The target is an acyl carrier protein from an unclassified Pseudomonas, a member of a family that ferries growing acyl chains between enzymes. The site is mostly helical, with nonpolar side chains bordered by polar and charged ones.

Target sequence: MDYFKSTRRNITPNSRLVEDLYIDSMSLVELVMALNESFAIELPEDEVAQWKTVRDICTSIVSCPHTMS

The binder is a nanobody of 124 residues, numbered sequentially rather than by an antibody scheme.

Starting sequence: QVQLQESGGGLVQAGGSLRLSCAASEHGAIILGIGWFRQAPGKEREFVAAISLLNGRTYYADSVKGRFTISRDNAKRTQYLQMSSLKPEDTAVYYCAAGPLVESTLNPENVDYWGQGTQVTVSS

A model of the two together, with the target as the first chain:
Amino acid sequence: MDYFKSTRRNITPNSRLVEDLYIDSMSLVELVMALNESFAIELPEDEVAQWKTVRDICTSIVSCPHTMS
Amino acid sequence: QVQLQESGGGLVQAGGSLRLSCAASEHGAIILGIGWFRQAPGKEREFVAAISLLNGRTYYADSVKGRFTISRDNAKRTQYLQMSSLKPEDTAVYYCAAGPLVESTLNPENVDYWGQGTQVTVSS
């Protein structure tokens, strides 16, 4: 499995947004806009500001009420 | 880590204008809310203006509405406070601040990073 890990990058729930995925502020803004559209939600700004890992993103999506449509 | 460096403060006559700048270095951190506070001698630090990077909305204290404008140059990672029609009561140390916006404002309790401050003095 070592060769398999050396040839690809994996994103896991523990992946850190800044340190592992190199997300900057503008990329995060674009991601939030895409998530809001895809899931028909409005992610709270204060939750987004505290995201550290991919798991944090998933937790916010699951707990977010759907927008009325 | 975020480092905030203010510039542009100084002495100006009443009715004059100044533009404050705040350069942000974003290393290992995310900035989604950026704003300005000010503190006059003997007073509590008070909110002046903020801008959200998430939605681009701007927010102002009632005392500065119509006179101050906050903006951001994302390419330079620099935010500006254009101050016009300055009054002696605008005299204060102005602080750049970064943190999340809560209920459409930047609260002192939620500020993650503060600049060192720049003095603005408005003479009568």
């Amino acid at each position: 499995m070592d060769y398999f890990k050396s040839t690809r990058r994996n994103i896991t729930p523990n992946s850190r947004l800044v340190e592992d995925l190199y997300i900057d502020s503008m990329s995060l803004v674009e991601l939030v806009m895409a998530l809001n559209e895809s899931f028909a939600i409005e992610l709270p700004e204060d939750e987004v500001a505290q995201w550290k890992t991919v798991r944090d993103i998933c937790t916010s999506i699951v707990s977010c009420p759907h927008t009325m449509s | 880590q975020v480092q905030l460096q203010e510039s542009g403060g100084g002495l100006v006559q009443a009715g004059g204008s100044l533009r404050l700048s705040c350069a942000a270095s974003e290393h290992g951190a995310i900035i989604l809310g950026i704003g300005w506070f000010r503190q006059a001698p003997g007073k509590e630090r008070e909110f002046v203006a903020a801008i959200s990077l998430l939605n681009g909305r701007t927010y102002y204290a009632d005392s500065v509405k119509g006179r101050f404008t906050i903006s951001r140059d994302n390419a330079k990672r620099t935010q500006y406070l254009q101050m016009s029609s300055l009054k002696p009561e605008d005299t204060a140390v102005y602080y750049c601040a970064a943190g999340p916006l809560v209920e459409s404002t930047l609260n002192p309790e939620n500020v993650d990073y503060w600049g060192q401050g720049t003095q603005v003095t408005v003479s009568s």

All structures and outcomes here are computed, not measured. Each variant is compared with the parent, the best design up to that point.

The first variant carries p.Pro100Met in CDR3, where proline grazes target Ala49. With this mutation, the binder likely ranks below the parent. No reliable pose emerges, so the structure offers no explanation.

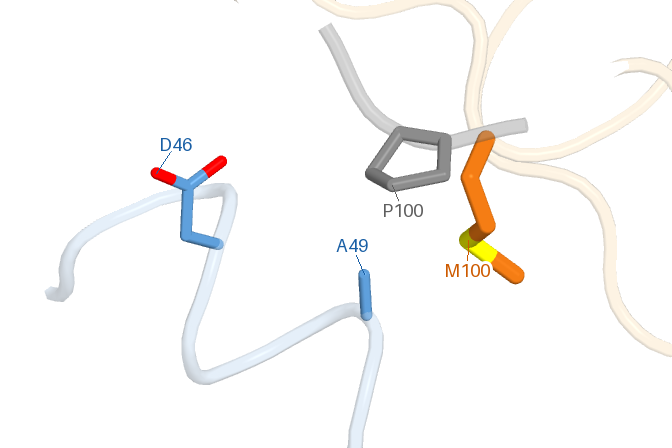
The p.Pro100Met site near target Asp46 and Ala49, with the old side chain gray, the new one orange and target residues blue. Dashes in these pictures mark polar contacts in a single prediction; some don't hold up in repeat predictions, and the text doesn't count them.

In CDR2, p.Leu54Ala shortens a leucine that rests against target Val29, Val32, Glu45 and Val48. Against the target, this variant is predicted to perform worse than the parent. Its placement is uncertain, but a lone methyl group probably cannot cover the largely nonpolar patch that leucine spans.

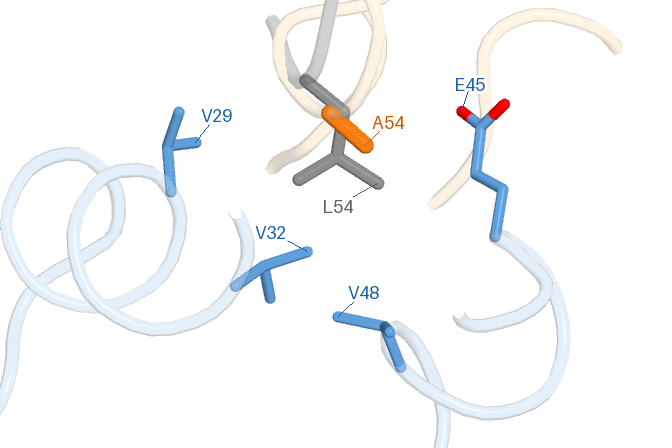
The p.Leu54Ala site with target Val29, Val32, Glu45 and Val48.

The mutation p.Val102Arg replaces a CDR3 valine lying just within reach of target Asp46. The predicted result is parity in affinity. Arginine lies along target Glu45 and forms a salt bridge with it, but the cost of desolvating both charges may cancel the benefit.

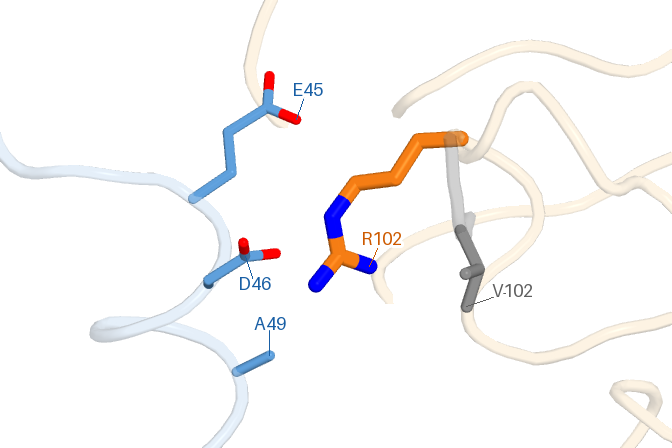
The p.Val102Arg site, old binder overlaid on the new pose, with target Glu45, Asp46 and Ala49.

Next, p.Ile31Thr and p.Pro100Lys arrive together. In CDR1, Ile31 hydrogen-bonds through its backbone to target Ser25, while Pro100 skims target Ala49. Applied to this binder, the pair yields tighter predicted binding, and the variant becomes the parent. Thr31 keeps the backbone bond, and Lys100 packs against target Ala49 despite the like charge of target Lys52 nearby. Binder Leu101 gains contact with target Asp46 and Ala49, while binder Leu32 loses target Val48. Closer CDR3 packing may help, but neither mutation can be credited separately.

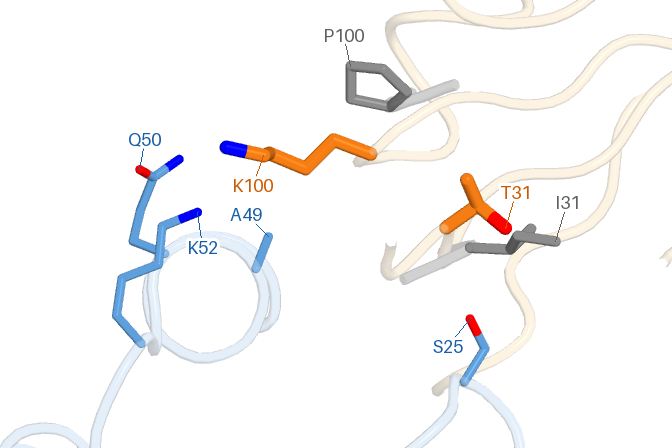
The p.Ile31Thr and p.Pro100Lys sites, old binder overlaid on the new pose, with target Ser25, Ala49 and Lys52.

The mutation p.Lys100Tyr exchanges that lysine, set against target Ala49 and near Lys52, for an aromatic residue. Per the model, it probably impairs recognition of the target. Tyrosine still meets Ala49 and removes the like-charge pairing, so the contacts leave the loss unexplained.

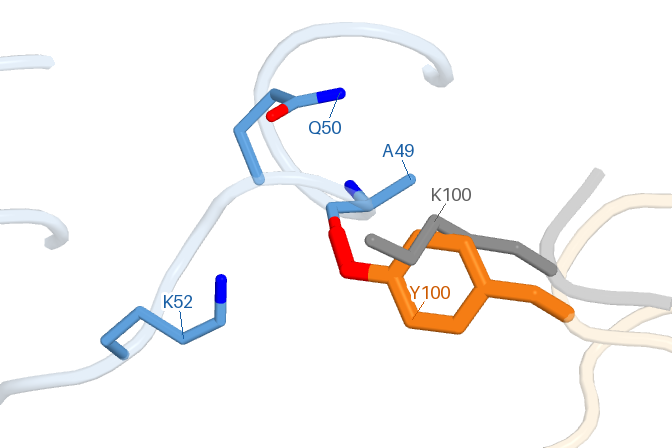
The p.Lys100Tyr site with target Ala49, Gln50 and Lys52.

In CDR1, p.Leu32Phe enlarges a side chain that leans on target Ala49. It seems from the prediction that this variant binds far less strongly than the parent. The model cannot place it with confidence; perhaps the rigid ring needs more room than this spot allows.

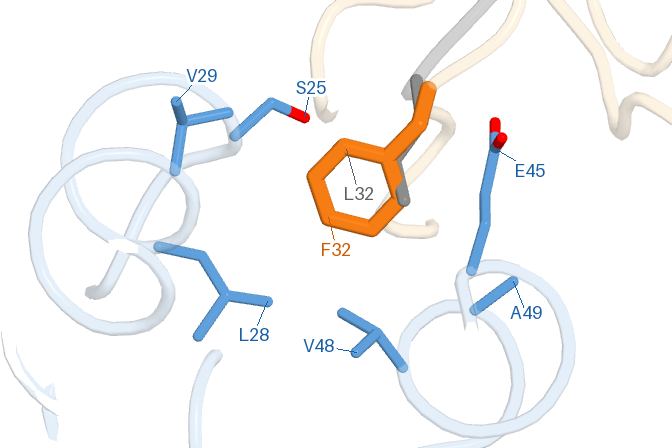
The p.Leu32Phe site with target Leu28, Val48 and Ala49.

The mutation p.Glu26Tyr removes a CDR1 glutamate that sits near the like-charged target Asp24, packs against target Ser25 and hydrogen-bonds to both its side chain and its backbone. With tyrosine here, the binder likely ranks far below the parent. No dependable pose is found. The carboxylate's hydrogen bonds probably outweigh any repulsion from Asp24.

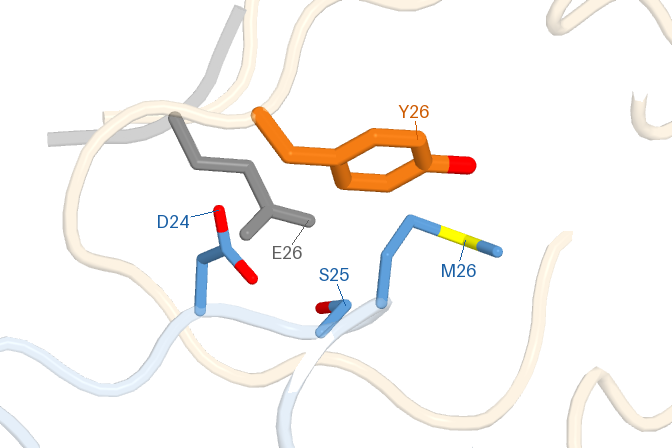
The p.Glu26Tyr site with target Asp24, Ser25 and Met26.

In CDR2, p.Leu53Phe alters a leucine that only brushes target Ser25 and Val29. This variant is predicted to perform on par with the parent. The ring settles against target Met26. Binder Leu32 regains target Val48 and binder Val102 forms a backbone hydrogen bond to target Glu45, but binder Lys100 leaves target Ala49. These changes apparently balance.

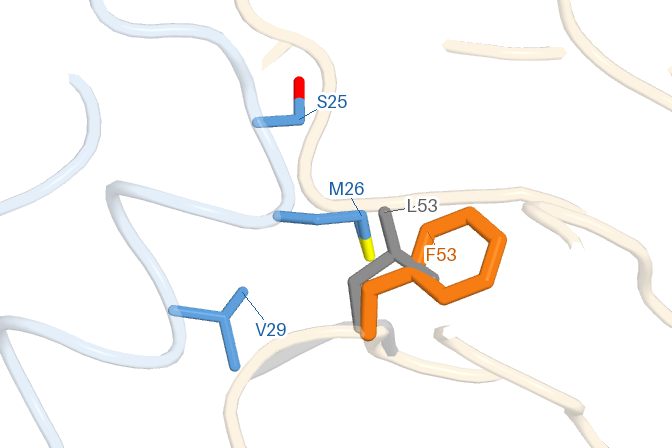
The p.Leu53Phe site with target Ser25, Met26 and Val29.

The mutation p.Ile30Phe changes a CDR1 isoleucine nestled against target Val18, Asp24 and Leu28. The predicted result is a loss of affinity. Phenylalanine reaches the same three residues, while binder Lys100 slips off target Ala49. The extra bulk may shift the binder without adding useful packing.

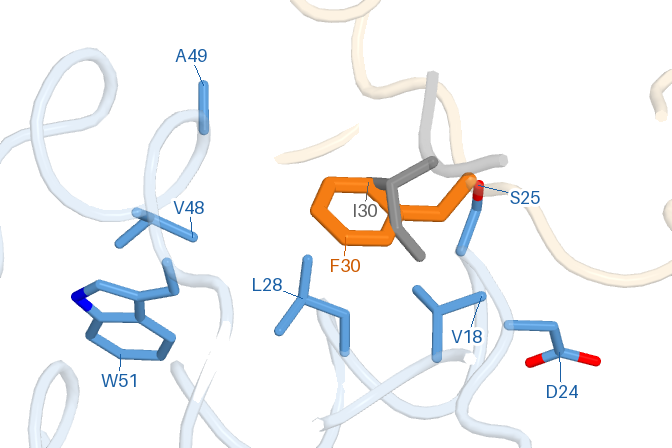
The p.Ile30Phe site with target Val18, Asp24 and Leu28.

With p.Leu53Gln, a polar side chain replaces the leucine that skirts target Ser25 and Val29. This yields a binder predicted to be equivalent to the parent. Glutamine touches both just as lightly, which may be why its polarity costs little. Elsewhere, binder Ile30, Leu32 and Val102 gain contacts with target Ile23, Val48 and Glu45, respectively, while binder Asn55 loses its hydrogen bond to target Glu45 and binder Leu101 leaves target Asp46.

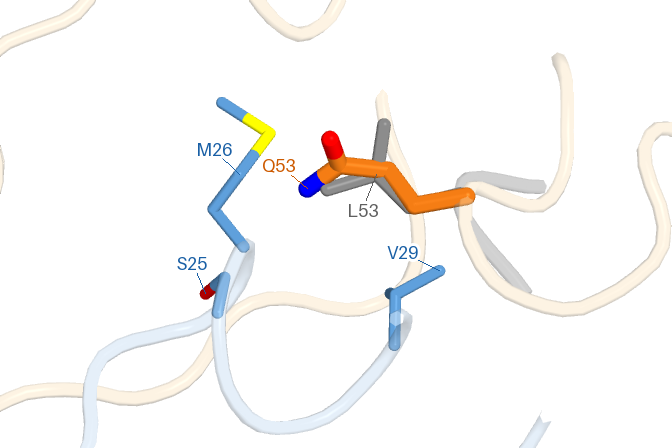
The p.Leu53Gln site with target Ser25, Met26 and Val29.

Another variant combines p.Ser52Arg and p.Leu53Ala in CDR2. Ser52 hydrogen-bonds to target Glu45, and Leu53 grazes target Ser25 and Val29. Per the model, the pair probably impairs recognition. Arginine forms a salt bridge with Glu45 and alanine just reaches Val29, but binder Asn55 and Leu101 lose their contacts with target Glu45 and Asp46, respectively. Either mutation could be responsible.

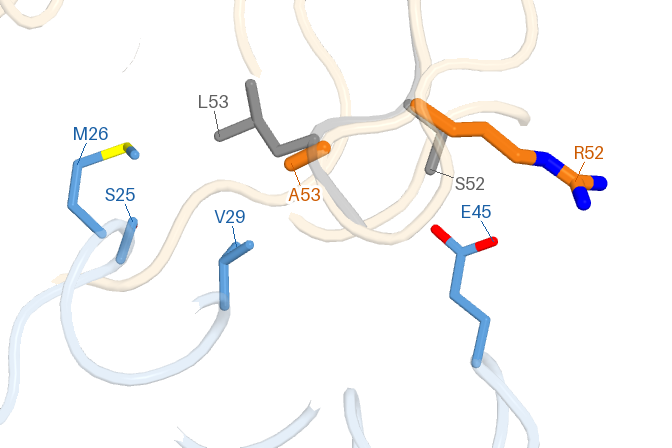
The p.Ser52Arg and p.Leu53Ala sites with target Ser25, Val29 and Glu45.

The mutation p.Leu53Ile swaps the same leucine, loosely touching target Ser25 and Val29, for its isomer. The variant appears in the model to bind more strongly, and it becomes the parent. Isoleucine packs properly against Val29. Binder Leu32 regains target Val48 and binder Val102 bonds through its backbone to target Glu45, while binder Lys100 leaves target Ala49. Phenylalanine produced those same side effects without a gain, so the likely advantage is the fit of the β-branched side chain against Val29.

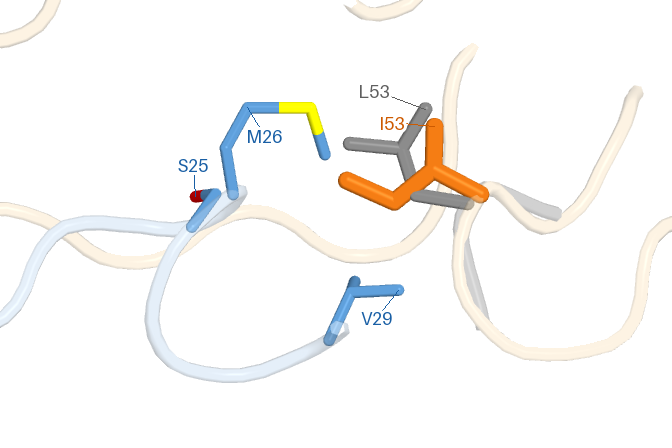
The p.Leu53Ile site with target Ser25, Met26 and Val29.

Now p.Ser52Arg appears alone, replacing the serine that hydrogen-bonds to target Glu45. With this mutation, the binder likely ranks far below the parent. The salt bridge forms again and binder Glu26 packs against target Ser25, but the recently gained contacts of binder Leu32 and Val102 disappear. Arginine is probably too long to engage Glu45 without displacing its neighbors.

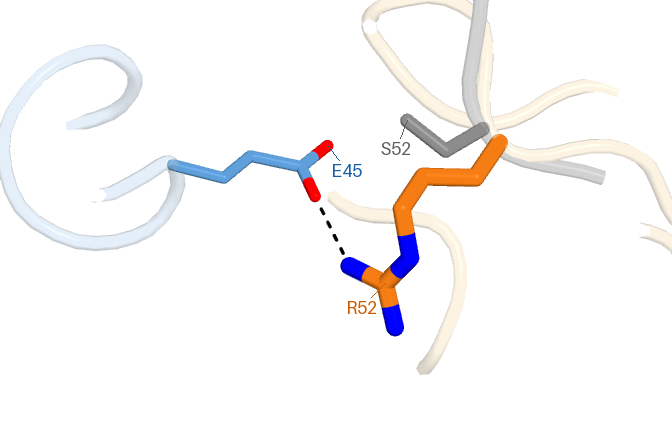
The p.Ser52Arg site with target Glu45.

In CDR3, p.Leu101Gly deletes a side chain that packs against target Glu45 and Ala49. This variant is predicted to outperform the parent and takes its place. Glycine scarcely contacts either residue, but binder Leu32 now reaches target Leu28 and binder Ser52 packs against Glu45. Binder Glu103 no longer lies near that like charge, although binder Arg77 loses target Met26. A smaller, more flexible residue may let the surrounding loops seat better.

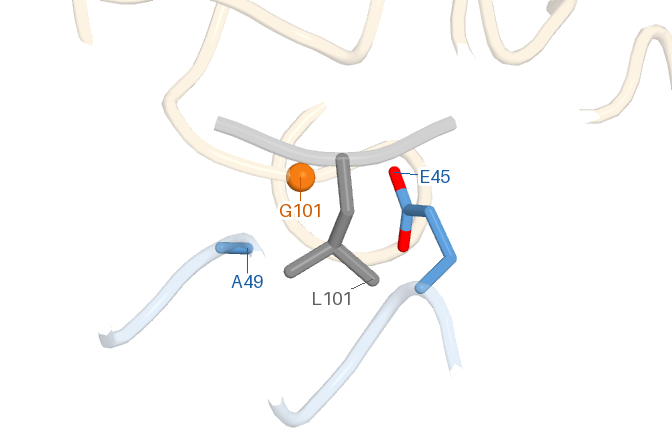
The p.Leu101Gly site with target Glu45 and Ala49.

The mutation p.Ile30Tyr replaces the isoleucine now lying against target Val18, Asp24, Ser25 and Leu28. The predicted result is a large loss of affinity. Tyrosine keeps those contacts and adds hydrogen bonds to the backbone of target Val48, Ala49 and Trp51, while binder Ser52 loses its packing against target Glu45. As with phenylalanine, the ring may be too bulky, and burying a hydroxyl can cost more than its bonds repay.

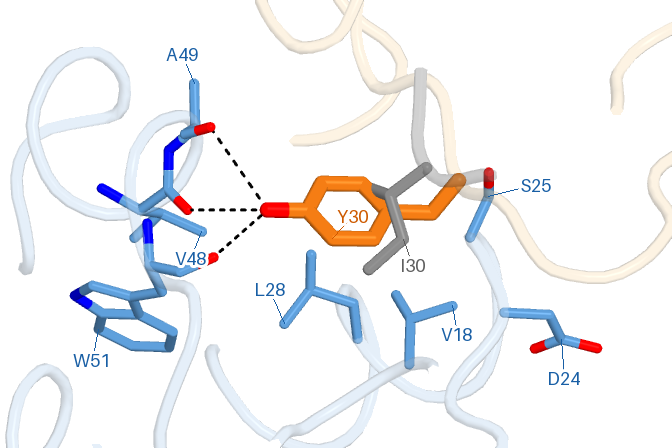
The p.Ile30Tyr site with target Val18, Leu28, Val48, Ala49 and Trp51.

The reversion p.Lys100Pro removes a lysine whose only remaining interaction is its proximity to target Lys52. It yields a binder with predicted affinity equivalent to the parent's. Proline again skims target Ala49. Lysine thus seems dispensable in this background, which leaves open whether it or Thr31 drove their joint gain.

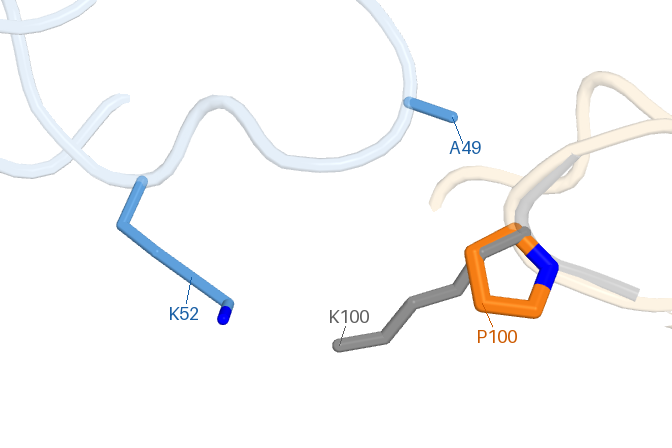
The p.Lys100Pro site with target Ala49 and Lys52.

A further variant pairs p.Glu26Tyr with p.Leu32Asp. Glu26 hydrogen-bonds to target Ser25, and Leu32 packs among target Leu28, Glu45, Val48 and Ala49. Per the model, the pair probably impairs recognition severely. No credible pose results. Aspartate should suit this largely nonpolar patch beside a glutamate poorly, but p.Glu26Tyr was already very damaging alone, so the aspartate's share is unknown.

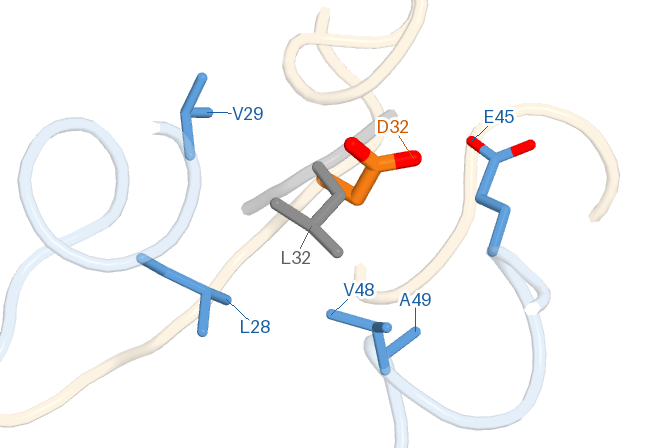
The p.Leu32Asp site with target Leu28, Glu45, Val48 and Ala49.

The mutation p.Val102Asp replaces a valine that packs against target Glu45 and bonds to it through the backbone. It seems from the model that this variant binds far less strongly than the parent. Aspartate hardly reaches Glu45, the backbone bond is gone, and binder Ser52 also loses its packing there. Repulsion from target Glu45 and Asp46 is a plausible cause, consistent with the earlier tolerance of arginine.

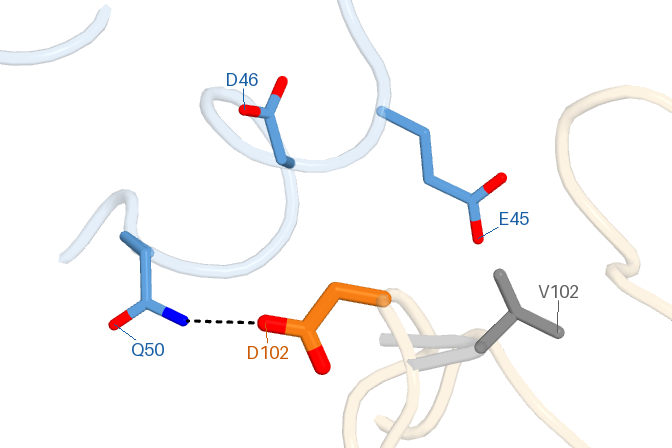
The p.Val102Asp site with target Glu45, Asp46 and Gln50.

The best design overall carries p.Ile31Thr, p.Leu53Ile, p.Pro100Lys and p.Leu101Gly. It is predicted to bind far better than the starting nanobody, although its modelled interface is only moderately certain.

Final sequence: QVQLQESGGGLVQAGGSLRLSCAASEHGAITLGIGWFRQAPGKEREFVAAISILNGRTYYADSVKGRFTISRDNAKRTQYLQMSSLKPEDTAVYYCAAGKGVESTLNPENVDYWGQGTQVTVSS

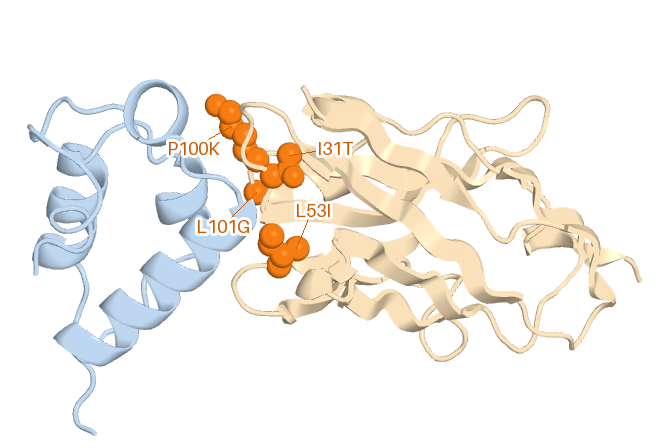
The final complex, with the target pale blue, the binder pale orange and side chains that differ from the start as orange spheres.

For this target, the predictions favor medium-sized aliphatic side chains over the nonpolar surface: binder Ile30 against target Val18 and Leu28, Leu32 against target Leu28, Val48 and Ala49, Ile53 against target Val29, and Leu54 across target Val29, Val32 and Val48. Two polar anchors complete the interface. Target Ser25 takes hydrogen bonds from binder Glu26 and the Thr31 backbone, and target Glu45 takes them from binder Ser52 and the Val102 backbone. Glycine is preferred to leucine at binder position 101, and position 100 accepts lysine or proline.

The predictions disfavor aromatic rings at binder positions 26, 30, 32 and 100, methionine at 100, alanine at 54, arginine at 52 and aspartate at 102. Added salt bridges and hydrogen bonds do not by themselves improve predicted binding here; side chains that fit without disturbing their neighbors appear to matter more.